Side-chain substitutions in a minibinder against EthD

The target is EthD, a bacterial protein associated with the degradation of ethyl tert-butyl ether. Its binding site is a sheet of largely hydrophobic strands, bordered by polar side chains and loops. The binder is an 85-residue miniprotein that lays two helices across this surface.

Target sequence: MHQMMVVCVGDETHRFDRNYYTHTHLPLALACWQDYGLISAEAFYPASDRSGWLSIGVYTFACQQDVNWALESEQTKRVMADVVHFTDATTVIRSHFIPF

Starting binder sequence: SELLEKAIREIMEVIRQYFQFMMEFLRQALERFRKELEKNGGKYAKEIAEKYARMIREVLQVMIYYMLRRIRQVLERFVEEVKRN

The predicted pose of the binder on its target:
């Protein structure tokens, strides 16, 4: 199993709708990427208001090639178009396994 | 002996993968830290450093949680393989 992690960077000046992210956005990503090997998507939130990040999404794929396959798919347009519905933050750190 | 060596190899591979995962995050986080220092002309350096240290710690904790889950899964498979032999 291989993971992609997406960190939304921001602070209290940004809007972030945790309920939408967990209950609408992540299910959308599952629906969009399930045919591209996505198995699960999980959300994490900071314990404090001053953590310097708004959310972490962890996307678990069946294998490494599936991460790139999903990201390059037309379905990614749908996933990215949904971002404005839960946040106005523009800074994202994406990290994923690099194959050898 | 072969079962144990297989489990060790699998655990070492999990650690290697998560180390690369953490390094890629750290590279990006430290570059953003550098840019924020430059944007402020070096002002507020202590506050900015504390913010990034907190973010890095909390993100790494999430990565470690997944790494430990993967290691547990390897150990569980090892136990089941030993029971079958």
């Amino acid at each position: 199993m291989h993971q992609m992690m997406v960190v939304c960077v921001g602070d209290e000046t940004h809007r972030f709708d945790r309920n939408y992210y967990t209950h609408t956005h992540l299910p959308l990503a599952l629906a969009c990427w399930q045919d591209y090997g996505l198995i699960s998507a999980e959300a994490f939130y900071p314990a404090s208001d001053r953590s310097g990040w708004l959310s972490i999404g962890v996307y678990t794929f069946a294998c490494q090639q599936d991460v790139n396959w999903a990201l390059e798919s037309e379905q990614t347009k749908r996933v990215m178009a949904d971002v404005v519905h839960f946040t106005d933050a523009t800074t994202v750190i994406r990290s994923h396994f690099i194959p050898f | 002996s072969e079962l144990l060596e297989k489990a060790i190899r699998e655990i070492m591979e999990v650690i290697r993968q998560y180390f690369q995962f953490m390094m890629e995050f750290l590279r990006q986080a430290l570059e953003r830290f550098r840019k924020e220092l430059e944007k402020n002309g070096g002002k507020y350096a202590k506050e900015i450093a504390e913010k990034y240290a907190r973010m890095i710690r909390e993100v790494l904790q999430v990565m470690i949680y997944y790494m430990l889950r993967r290691i547990r899964q390897v150990l569980e498979r090892f136990v089941e393989e030993v029971k079958r032999n």

All structures and outcomes here are computed, so each verdict rests on a predicted interface and not on an experiment. Each variant is made from, and compared with, the working design, meaning the best design so far.

1. Problem: The binder takes serine in place of Glu24 and valine in place of Tyr66. Glu24, on helix 1, rests against target Ser95. Tyr66, on helix 2, contacts target Gln3, Phe44 and Val58 and hydrogen-bonds to target Glu42. How do the smaller side chains fare?

Solution: The predicted gain is large, and this becomes the working design. Ser24 only grazes the target, while Val66 sits against target Met5, Phe44 and Val58. A compact nonpolar group may suit that hydrophobic patch better than tyrosine, but neither substitution can be credited alone.

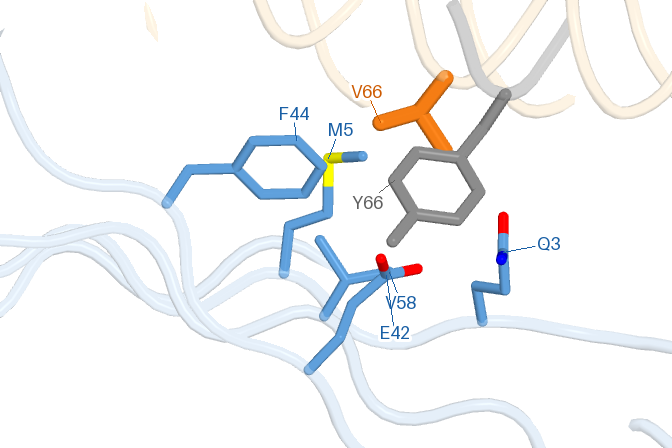
Valine (orange) in place of Tyr66 (gray), with target Gln3, Met5, Glu42, Phe44 and Val58 in blue. These views use one predicted model apiece and draw its polar contacts as dashes; only those that persist from model to model count as bonds in the text.

2. Problem: What follows from methionine in place of Phe21 and lysine in place of Arg77? Phe21, on helix 1, touches target Gln3, Met5, Ser95 and His96, while Arg77, on helix 2, has no lasting target contact.

Solution: Predicted binding is essentially unchanged, and the working design stays. Met21 keeps those contacts except Ser95, and Lys77 remains unengaged. Flexible, nonpolar methionine seems a passable stand-in for the ring.

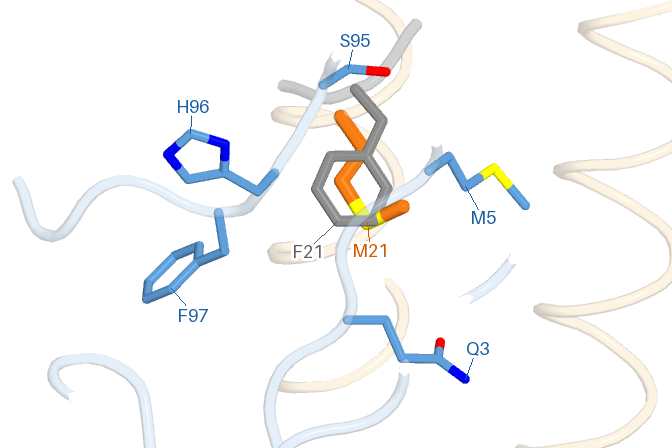
Methionine in place of Phe21, beside target Gln3, Met5, Ser95 and His96.

3. Problem: Binder Glu58, on helix 2, lies against target Ser51 and Trp53 and hydrogen-bonds to both. What does valine in place of Glu58 do?

Solution: It is predicted to be severely damaging and is dropped. The variant cannot be placed reliably on the target. Valine's side chain forms no hydrogen bonds, which suggests that the glutamate anchors the binder to this loop.

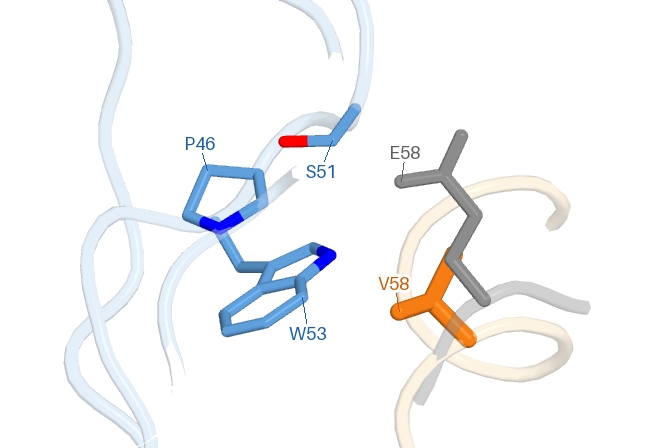
Valine in place of Glu58, with target Pro46, Ser51 and Trp53.

4. Problem: Binder Ala29, on helix 1, skims target Ile93, and binder Val66 meets target Met5, Phe44 and Val58. How does a variant with tyrosine in place of each rank?

Solution: It ranks far worse and is set aside. Tyr29 reaches target Val9 and Ile93, and Tyr66 regains its bond to target Glu42, but binder Phe25 loses target Val7 and Ile93. The bulky rings probably crowd the interface, though their separate effects are unknown.

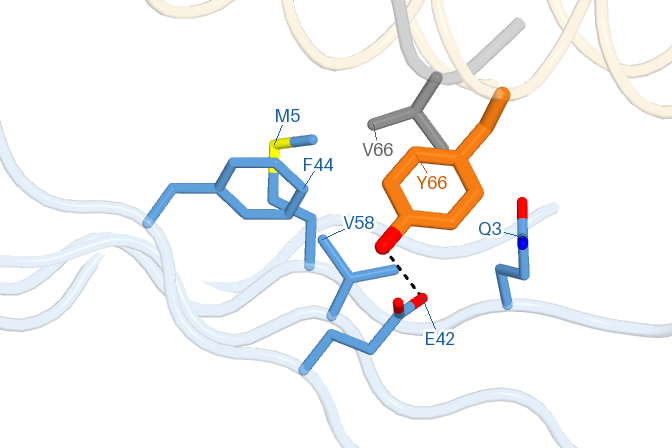
Tyrosine in place of Val66, among target Gln3, Met5, Glu42, Phe44 and Val58.

5. Problem: Helix 2 receives glutamate in place of Arg54 and isoleucine in place of Glu58. Arg54 hydrogen-bonds to the backbone of target Arg50, and Glu58 to target Ser51 and Trp53. What is the effect?

Solution: A large predicted loss leaves the working design as it is. No dependable binding arrangement emerges. Removing Glu58 could be explanation enough, as in variant 3, so the cost of reversing the charge at position 54 is unclear.

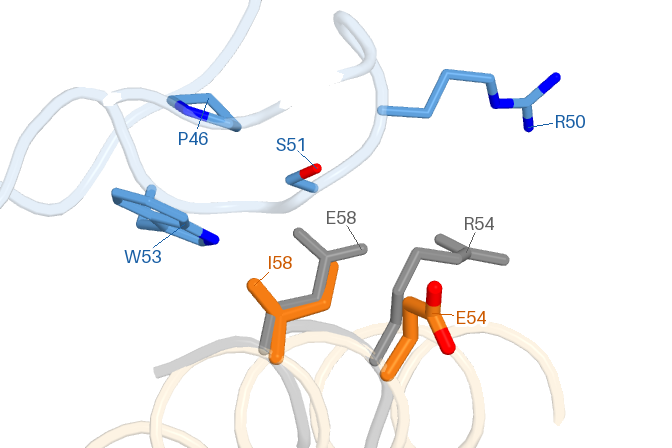
Isoleucine in place of Glu58 and glutamate in place of Arg54, laid onto the earlier design's pose near target Arg50, Ser51 and Trp53.

6. Problem: Binder Met63, on helix 2, leans on target Met5. How does aspartate in place of Met63 compare?

Solution: Predicted binding is reduced, so methionine stays. Asp63 still touches target Met5, but binder Tyr18 and Phe21 lose their hold on target Gln3. Burying a charge against a nonpolar side chain is the likely penalty.

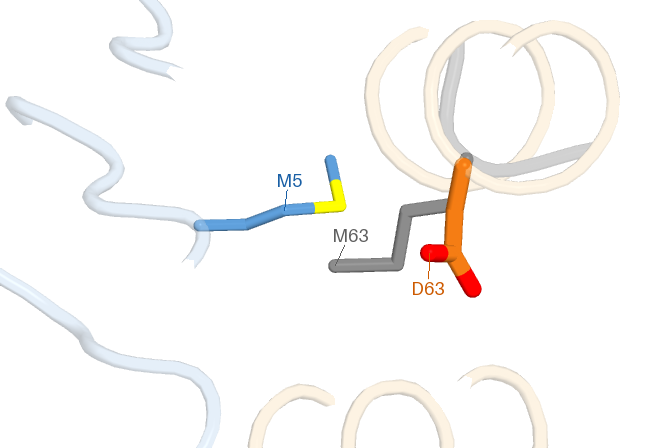
Aspartate in place of Met63, next to target Met5.

7. Problem: Binder Phe21 contacts target Gln3, Met5, Ser95 and His96. What happens with isoleucine in place of Phe21?

Solution: The substitution is predicted to be advantageous and joins the working design. Ile21 keeps all those partners but Gln3, and binder Phe25 gains a backbone hydrogen bond with target Ser95. The compact, branched side chain may let helix 1 settle more comfortably against that strand.

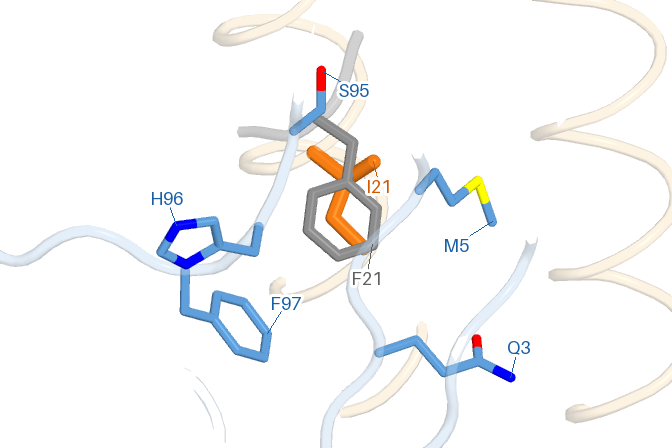
Isoleucine in place of Phe21, beside target Gln3, Met5, Ser95 and His96.

8. Problem: Consider glutamine in place of Met55 and methionine in place of Arg70, both on helix 2. Met55 covers target Val9, Gly52 and Trp53, while Arg70 brushes target Met1 and Gln3. How does the complex respond?

Solution: The pair is predicted to destabilize the complex and is not kept. Gln55 retains target Val9 and bonds to the Gly52 backbone but leaves Trp53, and Met70 meets target Gln3. Poorer hydrophobic cover of the tryptophan is a plausible cause, although either substitution could be responsible.

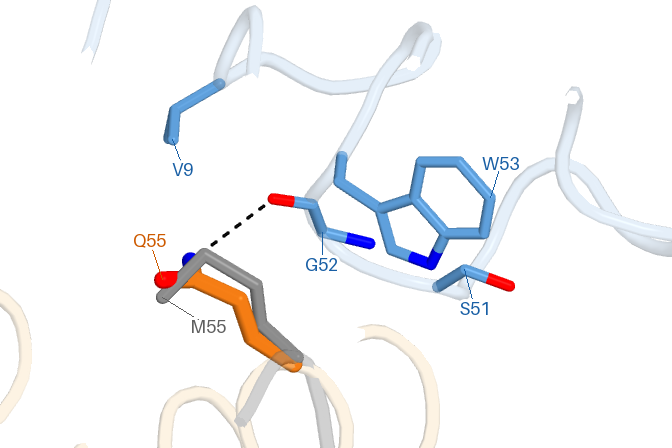
Glutamine in place of Met55, with target Val9, Gly52 and Trp53.

9. Problem: Helix 1 takes alanine in place of Tyr18 and methionine in place of Ile21. Tyr18 hydrogen-bonds to target Gln3 and touches Met5, and Ile21 contacts target Met5, Ser95 and His96. Where does this variant rank?

Solution: It ranks about level with the working design, which is retained. Ala18 makes no steady contact, Met21 shifts to target Gln3, and binder Arg70 engages target Met1 and Gln3. These new contacts may offset those lost.

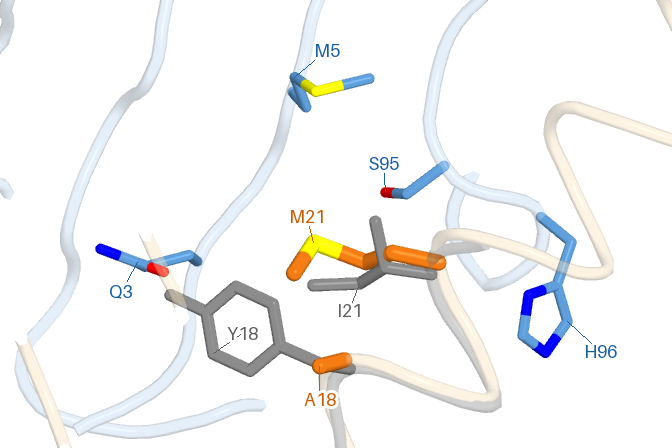
Methionine in place of Ile21 and alanine in place of Tyr18, near target Gln3, Met5, Ser95 and His96.

10. Problem: Binder Gln17, on helix 1, rests on target Phe97. What comes of valine in place of Gln17?

Solution: Valine is predicted to be tolerated, but is not adopted. It rests on the same ring, so this contact apparently does not need glutamine's amide.

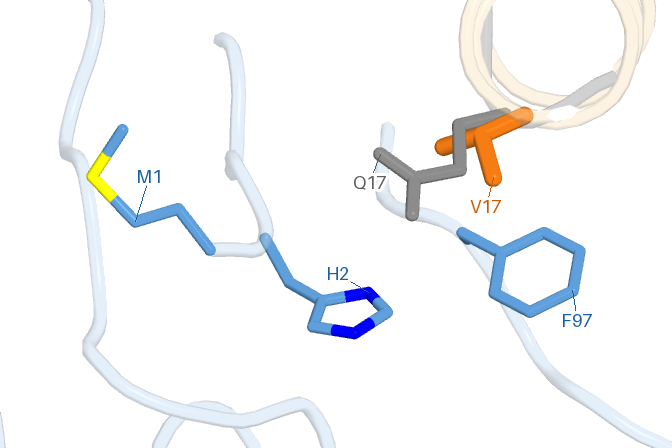
Valine in place of Gln17, with target Met1, His2 and Phe97.

11. Problem: On helix 1, binder Arg16 scarcely reaches target Phe97, while binder Gln28 contacts target Ile93 and hydrogen-bonds to the Arg94 backbone. What about glutamate in place of Arg16 with tryptophan in place of Gln28?

Solution: There is no clear predicted gain or loss, and neither is carried forward. Glu16 has no steady partner. Trp28 spreads over target Val9, Thr91 and Ile93, but the Arg94 bond goes and binder Phe25 loses its contacts. The large ring seems to trade existing interactions for new ones.

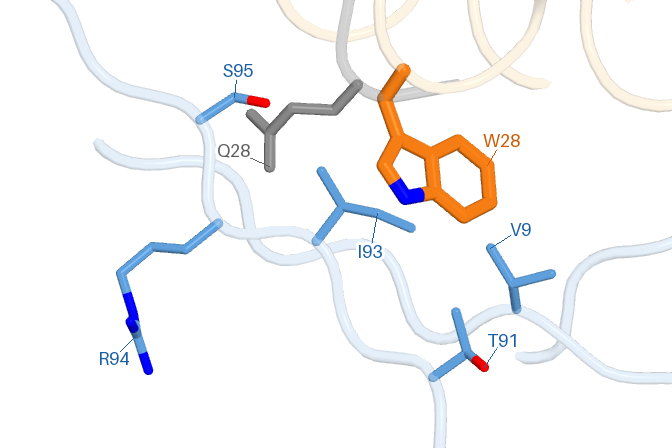
Tryptophan in place of Gln28, near target Val9, Thr91, Ile93 and Arg94.

12. Problem: A variant has leucine in place of Glu58 and arginine in place of Val59. Glu58 bonds to target Ser51 and Trp53, and its helix 2 neighbor Val59 nestles among target Val7, Trp53 and Ile56. What is expected?

Solution: Predicted binding is sharply reduced, and the variant is discarded. Its position on the target is too uncertain for contacts to be read. Loss of the glutamate may again suffice, and a long, charged arginine among hydrophobic residues could add to the harm.

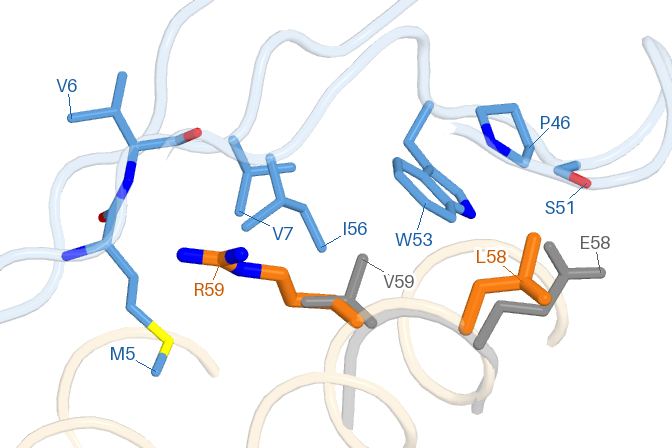
Arginine in place of Val59 and leucine in place of Glu58, laid onto the earlier design's pose near target Val7, Ser51, Trp53 and Ile56.

13. Problem: Binder Arg32, on helix 1, touches and hydrogen-bonds to target Thr91. How does leucine in place of Arg32 fare?

Solution: Leucine is predicted to stabilize the complex and enters the working design. It lies against target Thr91 and Ile93. Nonpolar packing on this strand is probably worth more than a hydrogen bond from a flexible, charged side chain.

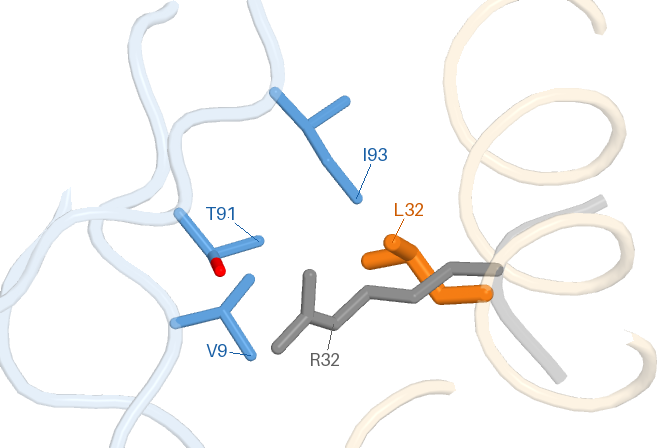
Leucine in place of Arg32, with target Val9, Thr91 and Ile93.

14. Problem: Binder Met23, on helix 1, makes no consistent target contact. Does leucine in place of Met23 alter the ranking?

Solution: The ranking is much the same, so methionine remains. Leu23 also stays clear of the target, which probably explains the result, although binder Met55 loses touch with target Val9.

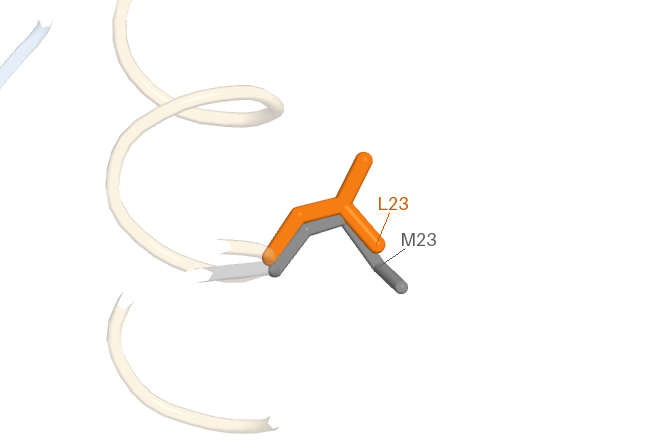
Leucine in place of Met23, with no target residue close enough to draw.

15. Problem: What is the effect of isoleucine in place of Phe19, a helix 1 residue without a steady partner on the target?

Solution: The substitution is predicted to be neutral and is left out. Ile19 finds no partner either, suggesting that the interface depends little on this side chain.

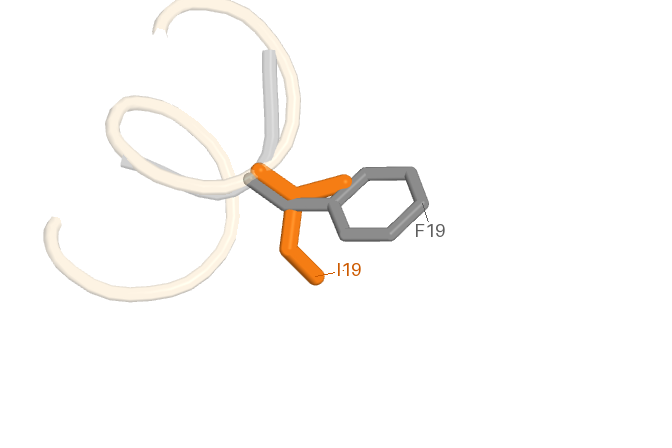
Isoleucine in place of Phe19, with no target residue near enough to show.

16. Problem: Binder Gln17 now only grazes target Met1, His2 and Phe97. What does histidine in place of Gln17 bring?

Solution: Predicted binding is about unchanged, and glutamine stays. His17 contacts target His2 and hydrogen-bonds to the Gln3 backbone. Meanwhile binder Met55 loses target Val9 and binder Val66 loses target Val58, so gains and losses may cancel.

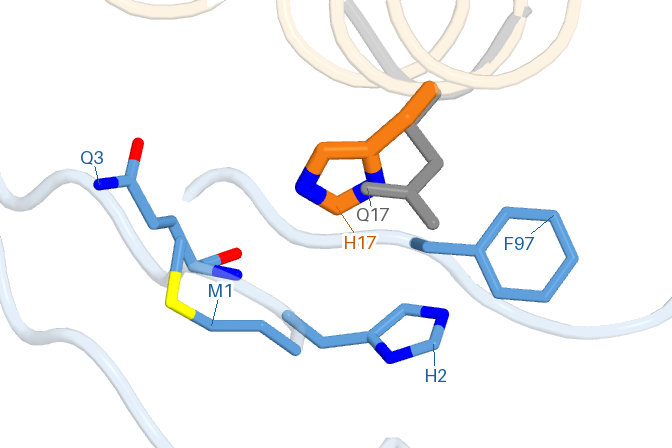
Histidine in place of Gln17, near target Met1, His2, Gln3 and Phe97.

17. Problem: Binder Tyr65, on helix 2, lies against target Phe44. How does threonine in place of Tyr65 compare?

Solution: It is predicted to be tolerated, without displacing the working design. Thr65 has no lasting target contact. The ring may be dispensable because binder Val62 and Val66 also cover target Phe44.

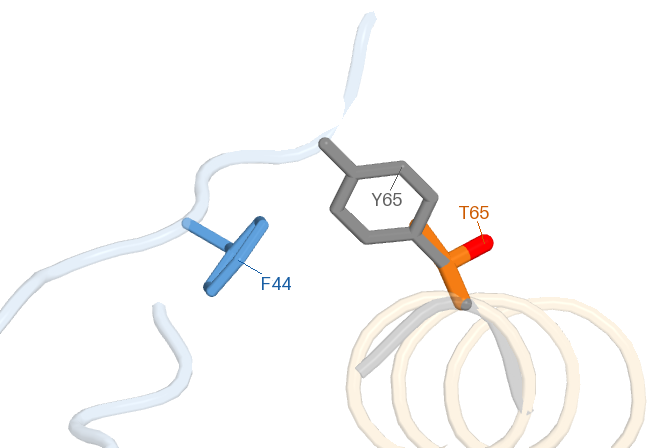
Threonine in place of Tyr65, with target Phe44.

18. Problem: Binder Arg54 hydrogen-bonds to the backbone of target Arg50 and touches Ser51. What follows from lysine in place of Arg54?

Solution: The two designs rank alike, and arginine is retained. Lys54 bonds to the backbones of target Asp49 and Arg50 and lies along Arg50 and Ser51. Either long, positive side chain appears able to serve this loop.

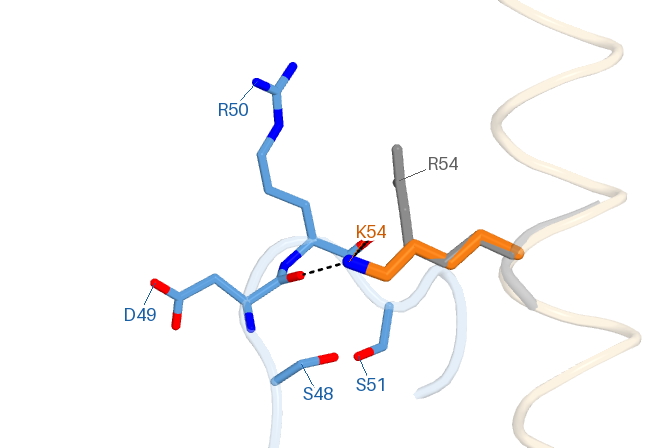
Lysine in place of Arg54, beside target Asp49, Arg50 and Ser51.

19. Problem: Binder Phe25, on helix 1, contacts target Val7 and Ile93 and shares a backbone hydrogen bond with target Ser95. What happens with isoleucine in place of Phe25?

Solution: Predicted binding holds roughly steady, and the working design stands. Ile25 keeps only target Ile93, while binder Gln20 loses target Phe97 and binder Ile21 loses target His96. The contacts do not explain why this costs so little.

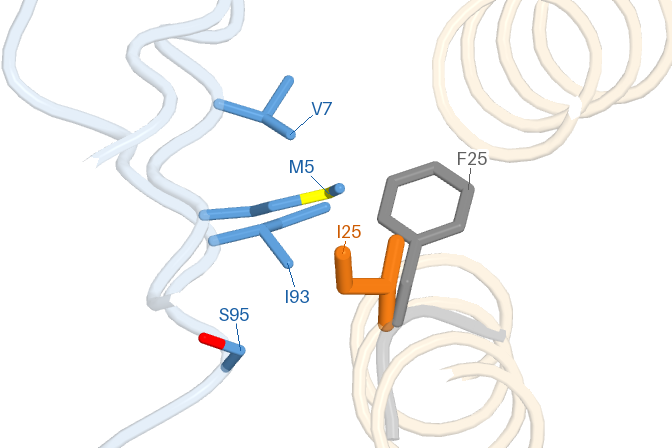
Isoleucine in place of Phe25, among target Met5, Val7, Ile93 and Ser95.

The best design overall is variant 13, which ranks far better than the start and has a confidently predicted interface. It carries isoleucine in place of Phe21, serine in place of Glu24, leucine in place of Arg32 and valine in place of Tyr66.

Final binder sequence: SELLEKAIREIMEVIRQYFQIMMSFLRQALELFRKELEKNGGKYAKEIAEKYARMIREVLQVMIYVMLRRIRQVLERFVEEVKRN

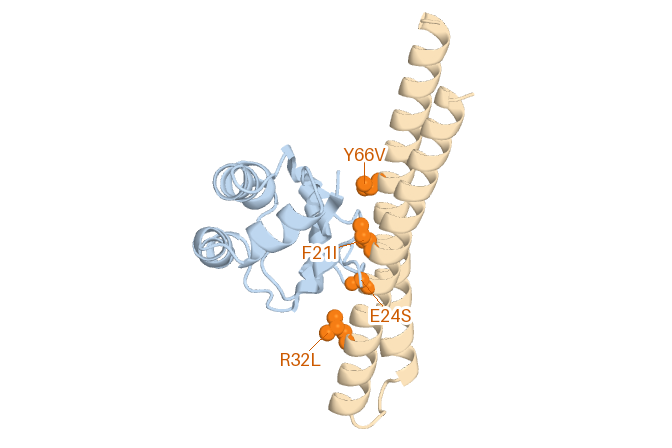
The whole final complex, with the target pale blue, the binder pale orange and the side chains that differ from the start as orange spheres.

Against EthD, the predictions favor a nonpolar binder face over the sheet, with polar anchors at its border. On helix 1, they favor Ile21 against target Met5, Ser95 and His96, and Leu32 against target Thr91 and Ile93, with phenylalanine or isoleucine at position 25. On helix 2, binder Met55, Val59, Val62, Met63 and Val66 cover the hydrophobic surface formed by target Met5, Val7, Val9, Phe44, Trp53, Ile56 and Val58. Of these helix 2 residues, only Met63 is tested alone, and Val62 is never varied.

The clearest polar preference is for binder Glu58, which hydrogen-bonds to target Ser51 and Trp53: every variant that replaces it ranks far worse. Arginine or lysine at binder position 54 suits the backbone of the same loop. Binder Arg69 forms a modelled salt bridge with target Glu42, though its value is untested. The substitutions tried at binder positions 16 to 19, 23, 28, 65 and 77 make little predicted difference, some of them judged only in pairs.

The predictions argue against a hydrophobic residue at binder position 58 and a negative charge at 63. On the less certain evidence of paired substitutions, they also discourage arginine at 59, glutamine at 55 and bulky rings at 29 and 66.